# An antibody Fv against a Vgr family protein

A lone tryptophan on a helix stands out in a site otherwise built from strands and loops and rich in arginine. It belongs to the target, a type VI secretion system Vgr family protein from the pseudomallei group, possibly just one domain of it. The structures and binding outcomes here are all computed predictions, with no experiment behind them.

Target: GVITGTIASSGGWKDPYLNGQGEYIVDLHLDRDTRAPGLQSCPMRLAKPFAGPNQTGFHFGLVEGTVVGVSFLWGCVDLPFISHVLHTAQHTDPIVAGIPWVTRNTIRTRSNNTVELDDREGQEHIKVATEHGKTQLNLGYTVGRDQRLRGEGFELRTDDRGHVRAGGGLLVSSDRQEKAIGQSSDTRPMT

Starting Fv: VH: EVQLVESGGGLVQPGGSLRLSCAASGYTFSDYYMNWVRQAPGKGLEWVGDIYFNSGGTNYNQNFKDRFTISRDKSKNTAYLQMNSLRAEDTAVYYCAREDESAFDLSYIGYWGQGTLVTVSS VL: DIQMTQSPSSLSASVGDRVTITCRASESISYYGNNALNWFQQKPGKAPKLLIYSASFLQSGVPSRFSGSGSGTDFTLTISSLQPEDFATYYCHQLFGTSSAFGQGTKVEIK

Computed backbone of the complex, before any changes:
Amino acid sequence: GVITGTIASSGGWKDPYLNGQGEYIVDLHLDRDTRAPGLQSCPMRLAKPFAGPNQTGFHFGLVEGTVVGVSFLWGCVDLPFISHVLHTAQHTDPIVAGIPWVTRNTIRTRSNNTVELDDREGQEHIKVATEHGKTQLNLGYTVGRDQRLRGEGFELRTDDRGHVRAGGGLLVSSDRQEKAIGQSSDTRPMT
Amino acid sequence: EVQLVESGGGLVQPGGSLRLSCAASGYTFSDYYMNWVRQAPGKGLEWVGDIYFNSGGTNYNQNFKDRFTISRDKSKNTAYLQMNSLRAEDTAVYYCAREDESAFDLSYIGYWGQGTLVTVSS
Amino acid sequence: DIQMTQSPSSLSASVGDRVTITCRASESISYYGNNALNWFQQKPGKAPKLLIYSASFLQSGVPSRFSGSGSGTDFTLTISSLQPEDFATYYCHQLFGTSSAFGQGTKVEIK
Repeated sequence: GVITGTIASSGGWKDPYLNGQGEYIVDLHLDRDTRAPGLQSCPMRLAKPFAGPNQTGFHFGLVEGTVVGVSFLWGCVDLPFISHVLHTAQHTDPIVAGIPWVTRNTIRTRSNNTVELDDREGQEHIKVATEHGKTQLNLGYTVGRDQRLRGEGFELRTDDRGHVRAGGGLLVSSDRQEKAIGQSSDTRPMT
Repeated sequence: EVQLVESGGGLVQPGGSLRLSCAASGYTFSDYYMNWVRQAPGKGLEWVGDIYFNSGGTNYNQNFKDRFTISRDKSKNTAYLQMNSLRAEDTAVYYCAREDESAFDLSYIGYWGQGTLVTVSS
Repeated sequence: DIQMTQSPSSLSASVGDRVTITCRASESISYYGNNALNWFQQKPGKAPKLLIYSASFLQSGVPSRFSGSGSGTDFTLTISSLQPEDFATYYCHQLFGTSSAFGQGTKVEIK
């Protein structure tokens, strides 16, 4: 079966707290009348969508207070692992029912680093953004807070410095190329 | 550096009209919302409305939508607040304020002008 | 038509004190897992200055003694150790969609 728990740390860390084996400390949600000493917190590993050789994998760190589901390999209570990560009333979903954006496929981290892929028909857009320097890449049908069009195409913007570098050359052009059928090697430098 | 300068304030009689201007400088983009916010003497901040510079689309506090009109001139990088049928209670400092956007598409007011005083009295 | 209510309306404090100001929205202002709540500081004769956006994100150039928290309808601005320059009026502000509203303000005075 699956039981729930809360990610813990020593000393109230704001950042993910992992041991040298990549395990989290989980405070299990057990009935207080049946809770034995030593079952209050357990180190365990997060099951991930991808885990590969040479430190490859899929990693999003869990912070203290995150609610998780805990399962046991072969039902053995000595072999726990984090099987689920759950939103709660205190840690709500990035996308909920309502106007307008249930069509957004979203990765959003705690510093508001954001990847959005919005599938709304006729208003499709992609955003990759960070709060640092308000640096953003916006692609497609971009809307403002009132859901009215604010831009189409692409935008790369920052309050900090920007650099554009290409070792093989750079082409900046306002020429129209329908359906992107031009040659990929046509990157001659522009003045 | 973004700078916002309001102008056009002054003394006006009840029932009169006045047009305020907000000249923006230090940026060349028209893809921001500009807000009008007022503050009566000794009172708090009250939102009047906004305009998206690129499209000219507007939103209003319902208390003002019958008497106040927000517009802009993109070539002058200037927003306007047209106030009609003025009343004594419209006496306030009027600010223009430009929005900025978070990475998750939430807006907040990031820049303010110094304000211009409008006094409505006989 | 979202109304924002601040508490307290005023307070007196000494340098070094921890100060807490609360703000309540008449309905939830948490949208897409994000809180459409901002905090401003205003000194007499000056325009407001942004401190906190999206409930908890510190604006560039704002001292780290300022922090924000909360979600849904209940939000808090905290000044961990009050400094002489922090005596001012503080406003919460909701901004999302076509909606915008300020709280009534909280005046922080020197004791």

The prefixes H: and L: mark the binder's heavy and light chains, and target residues have no prefix. Numbering is sequential along each chain. Each mutant is made from, and compared with, the incumbent, the best design so far.

## The strand face and the Arg145–Arg148 stretch

With H:F104W, L:Y32W and L:L95I, the complex is predicted to be more loosely bound. In the incumbent, H:Phe104 lies against Thr106, Arg108, Thr114 and Glu116, L:Tyr32 against Ile99, Pro100 and Trp101, and L:Leu95 against Arg145. The mutant has no reliable pose. The larger rings may crowd these surfaces, but no single change can be blamed.

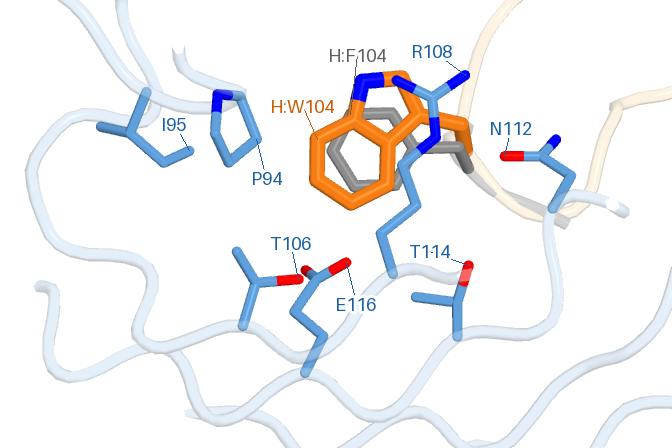
H:F104W near Thr106, Arg108, Thr114 and Glu116, with the old side chain gray, the new one orange and target residues blue. Dashes in these pictures mark polar contacts in a single prediction; some don't hold up in repeat predictions, and the text doesn't count them.

The mutant with H:D50Y, H:N59Y and H:S102R shows a large loss in predicted affinity, and its placement is uncertain. It gives up H:Asp50, which forms a salt bridge with Arg145, and H:Asn59, which hydrogen-bonds to Asp146 and Arg148. It also puts a positive charge where H:Ser102 grazes Lys134. Any of these could hurt.

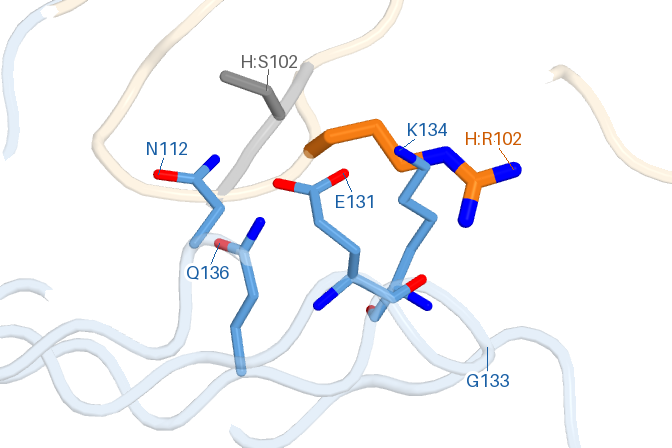
H:S102R laid onto the earlier pose, near Asn112, Glu131, Lys134 and Gln136.

If H:S55D and H:D105E are applied, binding is expected to go up. H:Ser55 has no lasting contact, whereas H:Asp55 forms a salt bridge with Arg148, against which H:Tyr52 now packs too. The longer H:Glu105 keeps the bridge to Arg104 and reaches Val143, but loses the bridge to Lys127 in this model. The new charge pair at Arg148 is a plausible source of the gain, though neither change is tested alone. Both are carried forward.

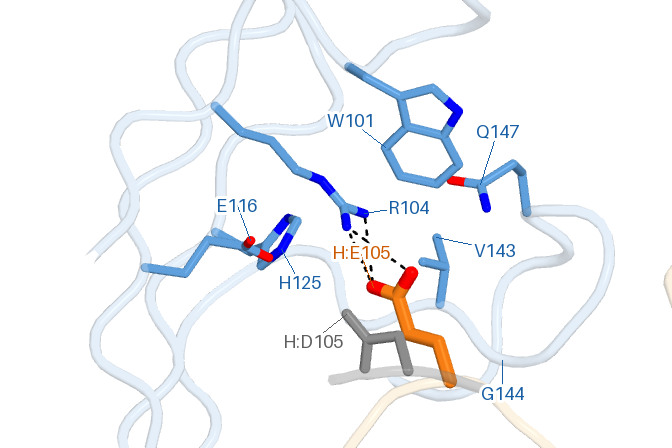
H:D105E among Arg104, Glu116, Val143 and Gly144.

When H:E99I is introduced, predicted binding is greatly weakened. H:Glu99 shares Arg145 with H:Asp50, and isoleucine cannot replace its salt bridge. No dependable pose emerges. As the only change, it suggests that Arg145 needs this acidic partner.

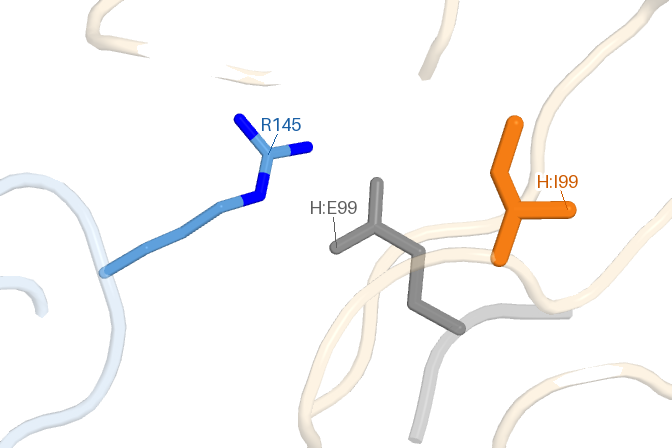
H:E99I laid onto the earlier pose, beside Arg145.

With H:S107D, the modelled complex seems just as tightly bound. Aspartate rests against Arg145 as serine does, without forming a salt bridge, while H:Glu105 picks up a hydrogen bond to Gln147. An arginine already paired with acids apparently has little use for another. The incumbent stays.

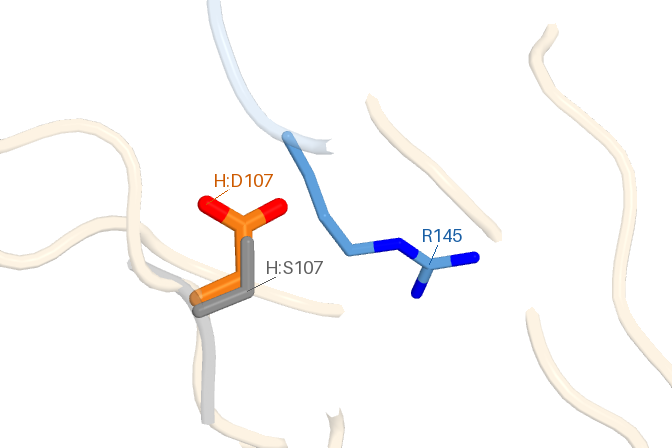
H:S107D next to Arg145.

## The Glu131 loop and the light-chain edge

The mutant with H:A103V and L:F96Y shows essentially no change in predicted affinity. Compared with alanine, H:Val103 trades contact with Gln136 for Ala129 and keeps a backbone hydrogen bond to Lys127, but loses the one to Glu131. Neither aromatic at L:96 holds a contact with the target. The exchanges may simply cancel, and the pair is set aside.

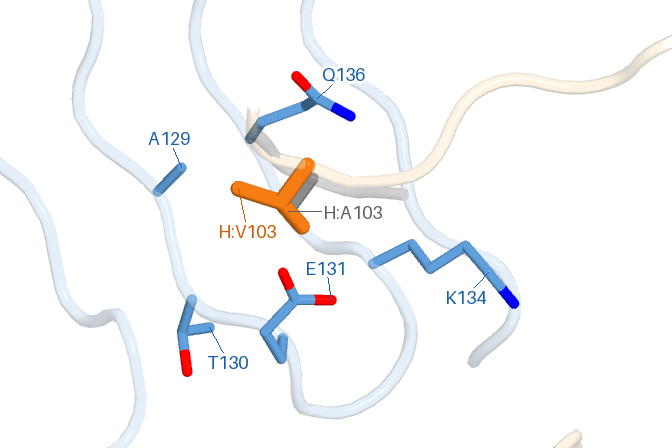
H:A103V near Ala129, Thr130, Glu131 and Gln136.

If H:S102N and L:F96Y are applied, computed binding goes up. H:Asn102, like serine, only brushes Glu131, Lys134 and Gln136, now with Asn112 as well, and L:Tyr96 still has no persistent partner. Elsewhere, H:Tyr33 gains a hydrogen bond to Arg148, the L:Gly33 backbone gains one to Arg108, and L:Tyr32 meets Val96. The changed residues' own contacts do not explain the gain, which may be indirect. This mutant becomes the incumbent.

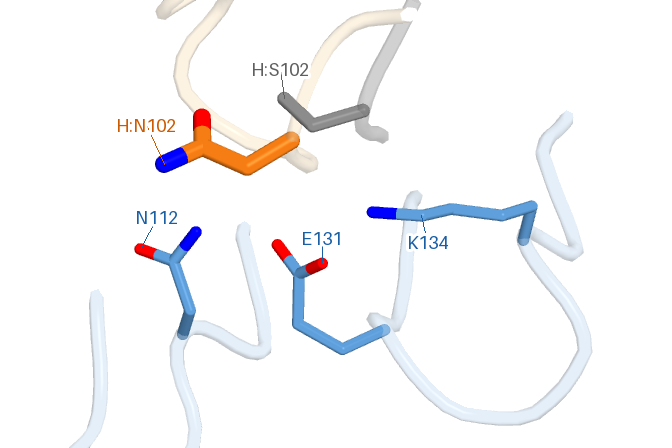
H:S102N beside Asn112, Glu131 and Lys134.

When H:A103V, L:Y32G and L:G97A are introduced, predicted binding is improved. H:Val103 keeps alanine's packing on Asn112, Ala129 and Thr130 and its backbone bond to Glu131, and now packs against Glu131 too. L:Gly32 gives up tyrosine's hold on Val96 and Ile99, while L:Ala97 preserves the backbone bond to Arg145. H:Glu101 loses its salt bridge with Arg150.

Valine brings no net gain in its earlier pairing, so the benefit may depend on its new neighbours. All three changes are kept.

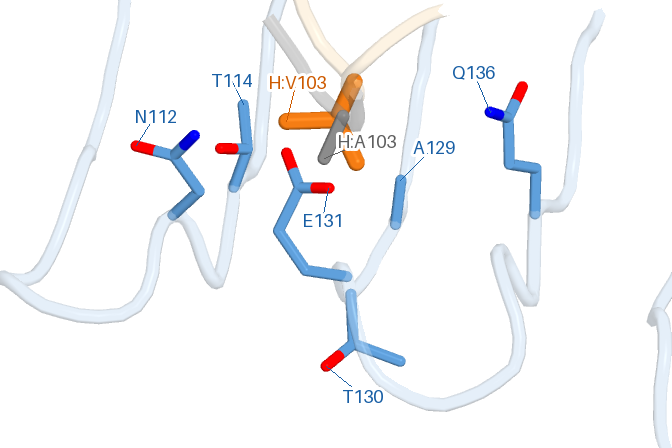
H:A103V against Asn112, Thr114, Ala129, Thr130 and Glu131.

With L:Y96V, the modelled complex seems more loosely bound. In the incumbent, L:Tyr96 has come to rest against Trp101, and valine makes no lasting contact there. A long aromatic side chain can probably span a gap that a short, branched one cannot.

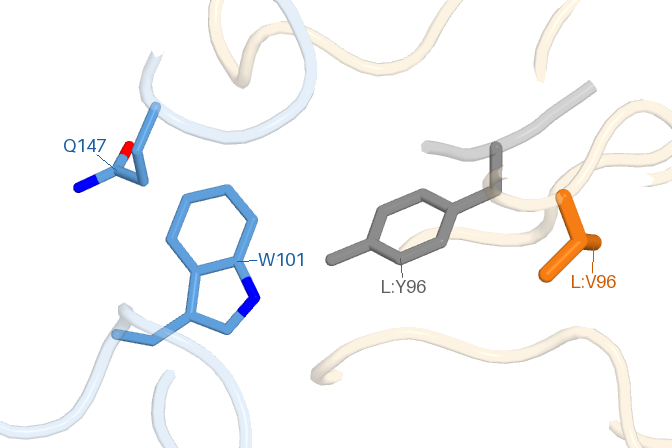
L:Y96V near Trp101 and Gln147.

The mutant with H:Y52A, H:N102I and L:Y96G shows a large loss in predicted affinity. It removes the H:Tyr52 ring, which lies on Arg148 and hydrogen-bonds to the Leu149 backbone, and the L:Tyr96 ring at Trp101. It also puts a hydrophobic group by Asn112, Glu131 and Lys134. With no trustworthy pose, these costs cannot be separated.

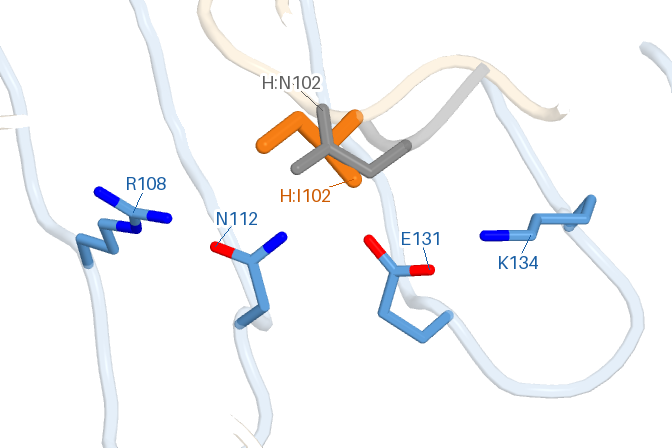
H:N102I near Arg108, Asn112, Glu131 and Lys134.

## CDR-H3 and its surroundings

If H:D100N and H:V103P are applied, binding is expected to drop sharply. H:Asn100 removes a like-charge approach to Asp159, which in principle should help. However, H:Pro103 touches only Gln136, giving up valine's packing on Asn112 and Ala129 through Glu131, along with the backbone bond to Glu131. Proline has no amide hydrogen and restricts the loop, making it the likelier cause, though it is not tested alone.

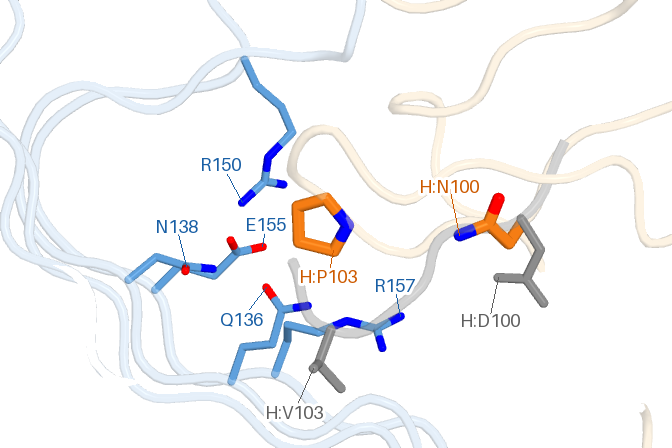
H:V103P and H:D100N, with the old binder laid onto the new pose, near Gln136, Asn138, Arg150, Glu155 and Arg157.

When H:E99L and L:Y53W are introduced, predicted binding is much weakened. H:Leu99 still packs on Arg145 but cannot pair with its charge, echoing the isoleucine result. L:Trp53 barely reaches Asn112 and Glu131, whereas the framework tyrosine hydrogen-bonds to Glu131 and Lys134. Both changes sacrifice polar contacts, and both may contribute.

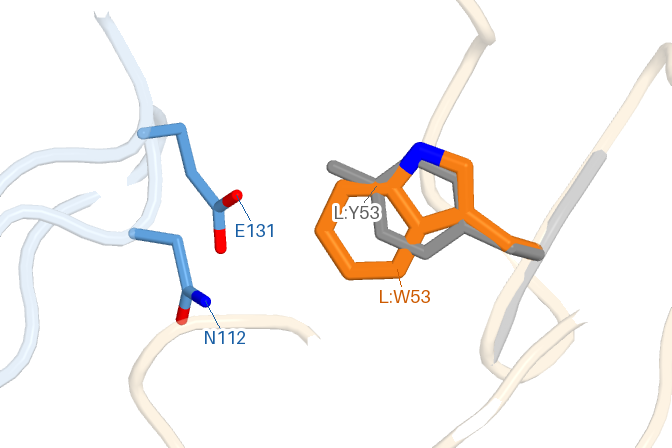
L:Y53W, with the old binder laid onto the new pose, beside Asn112 and Glu131.

With H:L106I, the modelled complex seems more tightly bound. Leucine has no consistent target contact, while isoleucine packs against Trp101. Branching closer to the backbone probably presents the same hydrophobic bulk at a better angle to the indole. This single change is carried forward.

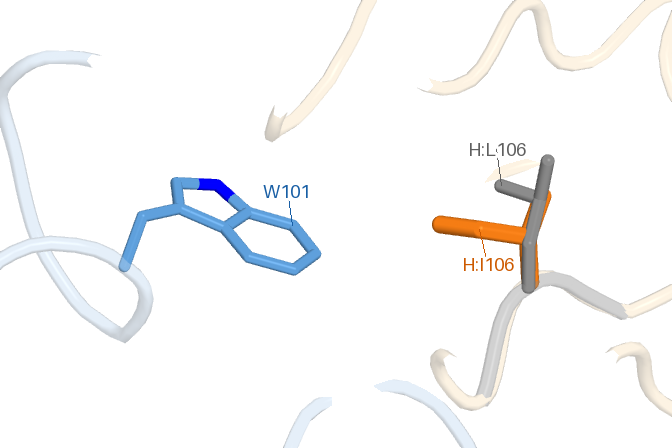
H:L106I beside Trp101.

The mutant with H:V103T and H:Y108F shows a large loss in predicted affinity. Threonine resembles valine in shape but is polar. It keeps only Thr130 and Glu131, losing the packing on Asn112, Thr114 and Ala129 and the backbone bonds to Lys127 and Glu131. H:Phe108 touches Lys134 but lacks the hydroxyl that bonds to it. Either small difference could be responsible.

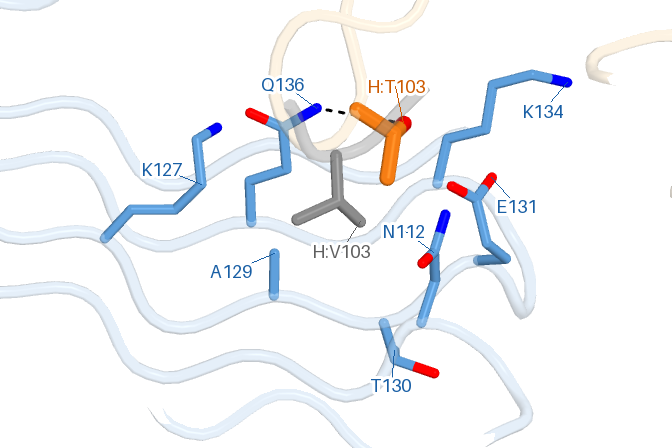
H:V103T near Asn112, Lys127, Ala129, Thr130, Glu131 and Lys134.

## The whole interface

The best design carries H:S55D, H:S102N, H:A103V, H:D105E, H:L106I, L:Y32G, L:F96Y and L:G97A. Its modelled interface is confident, and it is predicted to bind far better than the starting Fv.

Final Fv: VH: EVQLVESGGGLVQPGGSLRLSCAASGYTFSDYYMNWVRQAPGKGLEWVGDIYFNDGGTNYNQNFKDRFTISRDKSKNTAYLQMNSLRAEDTAVYYCAREDENVFEISYIGYWGQGTLVTVSS VL: DIQMTQSPSSLSASVGDRVTITCRASESISYGGNNALNWFQQKPGKAPKLLIYSASFLQSGVPSRFSGSGSGTDFTLTISSLQPEDFATYYCHQLYATSSAFGQGTKVEIK

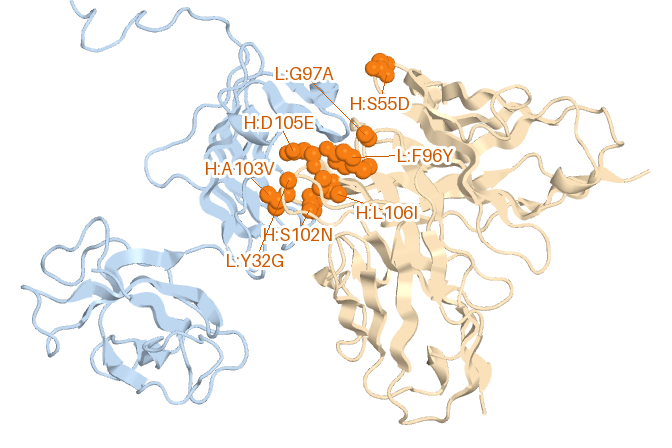
The final complex, with the target pale blue, the binder pale orange and side chains that differ from the start as orange spheres.

The predictions favor acids placed to pair with the target's basic residues: H:Asp50 and H:Glu99 at Arg145, H:Asp55 at Arg148, and H:Glu105 at Arg104 and, in the final model, Lys127. The evidence is clearest for H:Glu99, while an extra acid at H:107 adds nothing.

They also favor compact nonpolar packing, with H:Val103 on Ala129 and its neighbours, H:Phe104 on the strand face, and H:Ile106 on Trp101. Tyrosine is preferred to valine at L:96, although its contact with Trp101 comes and goes between models. The tyrosines at H:33, H:52, H:108 and L:53 supply hydrogen bonds to Arg148, the Leu149 backbone, Glu131 and Lys134.

The predictions argue most directly against a hydrophobic residue at H:99 or a short one at L:96. Proline or threonine at H:103, tryptophan at H:104 or L:53, and loss of the H:52 ring or H:108 hydroxyl also look unfavorable, though each is seen only alongside other changes.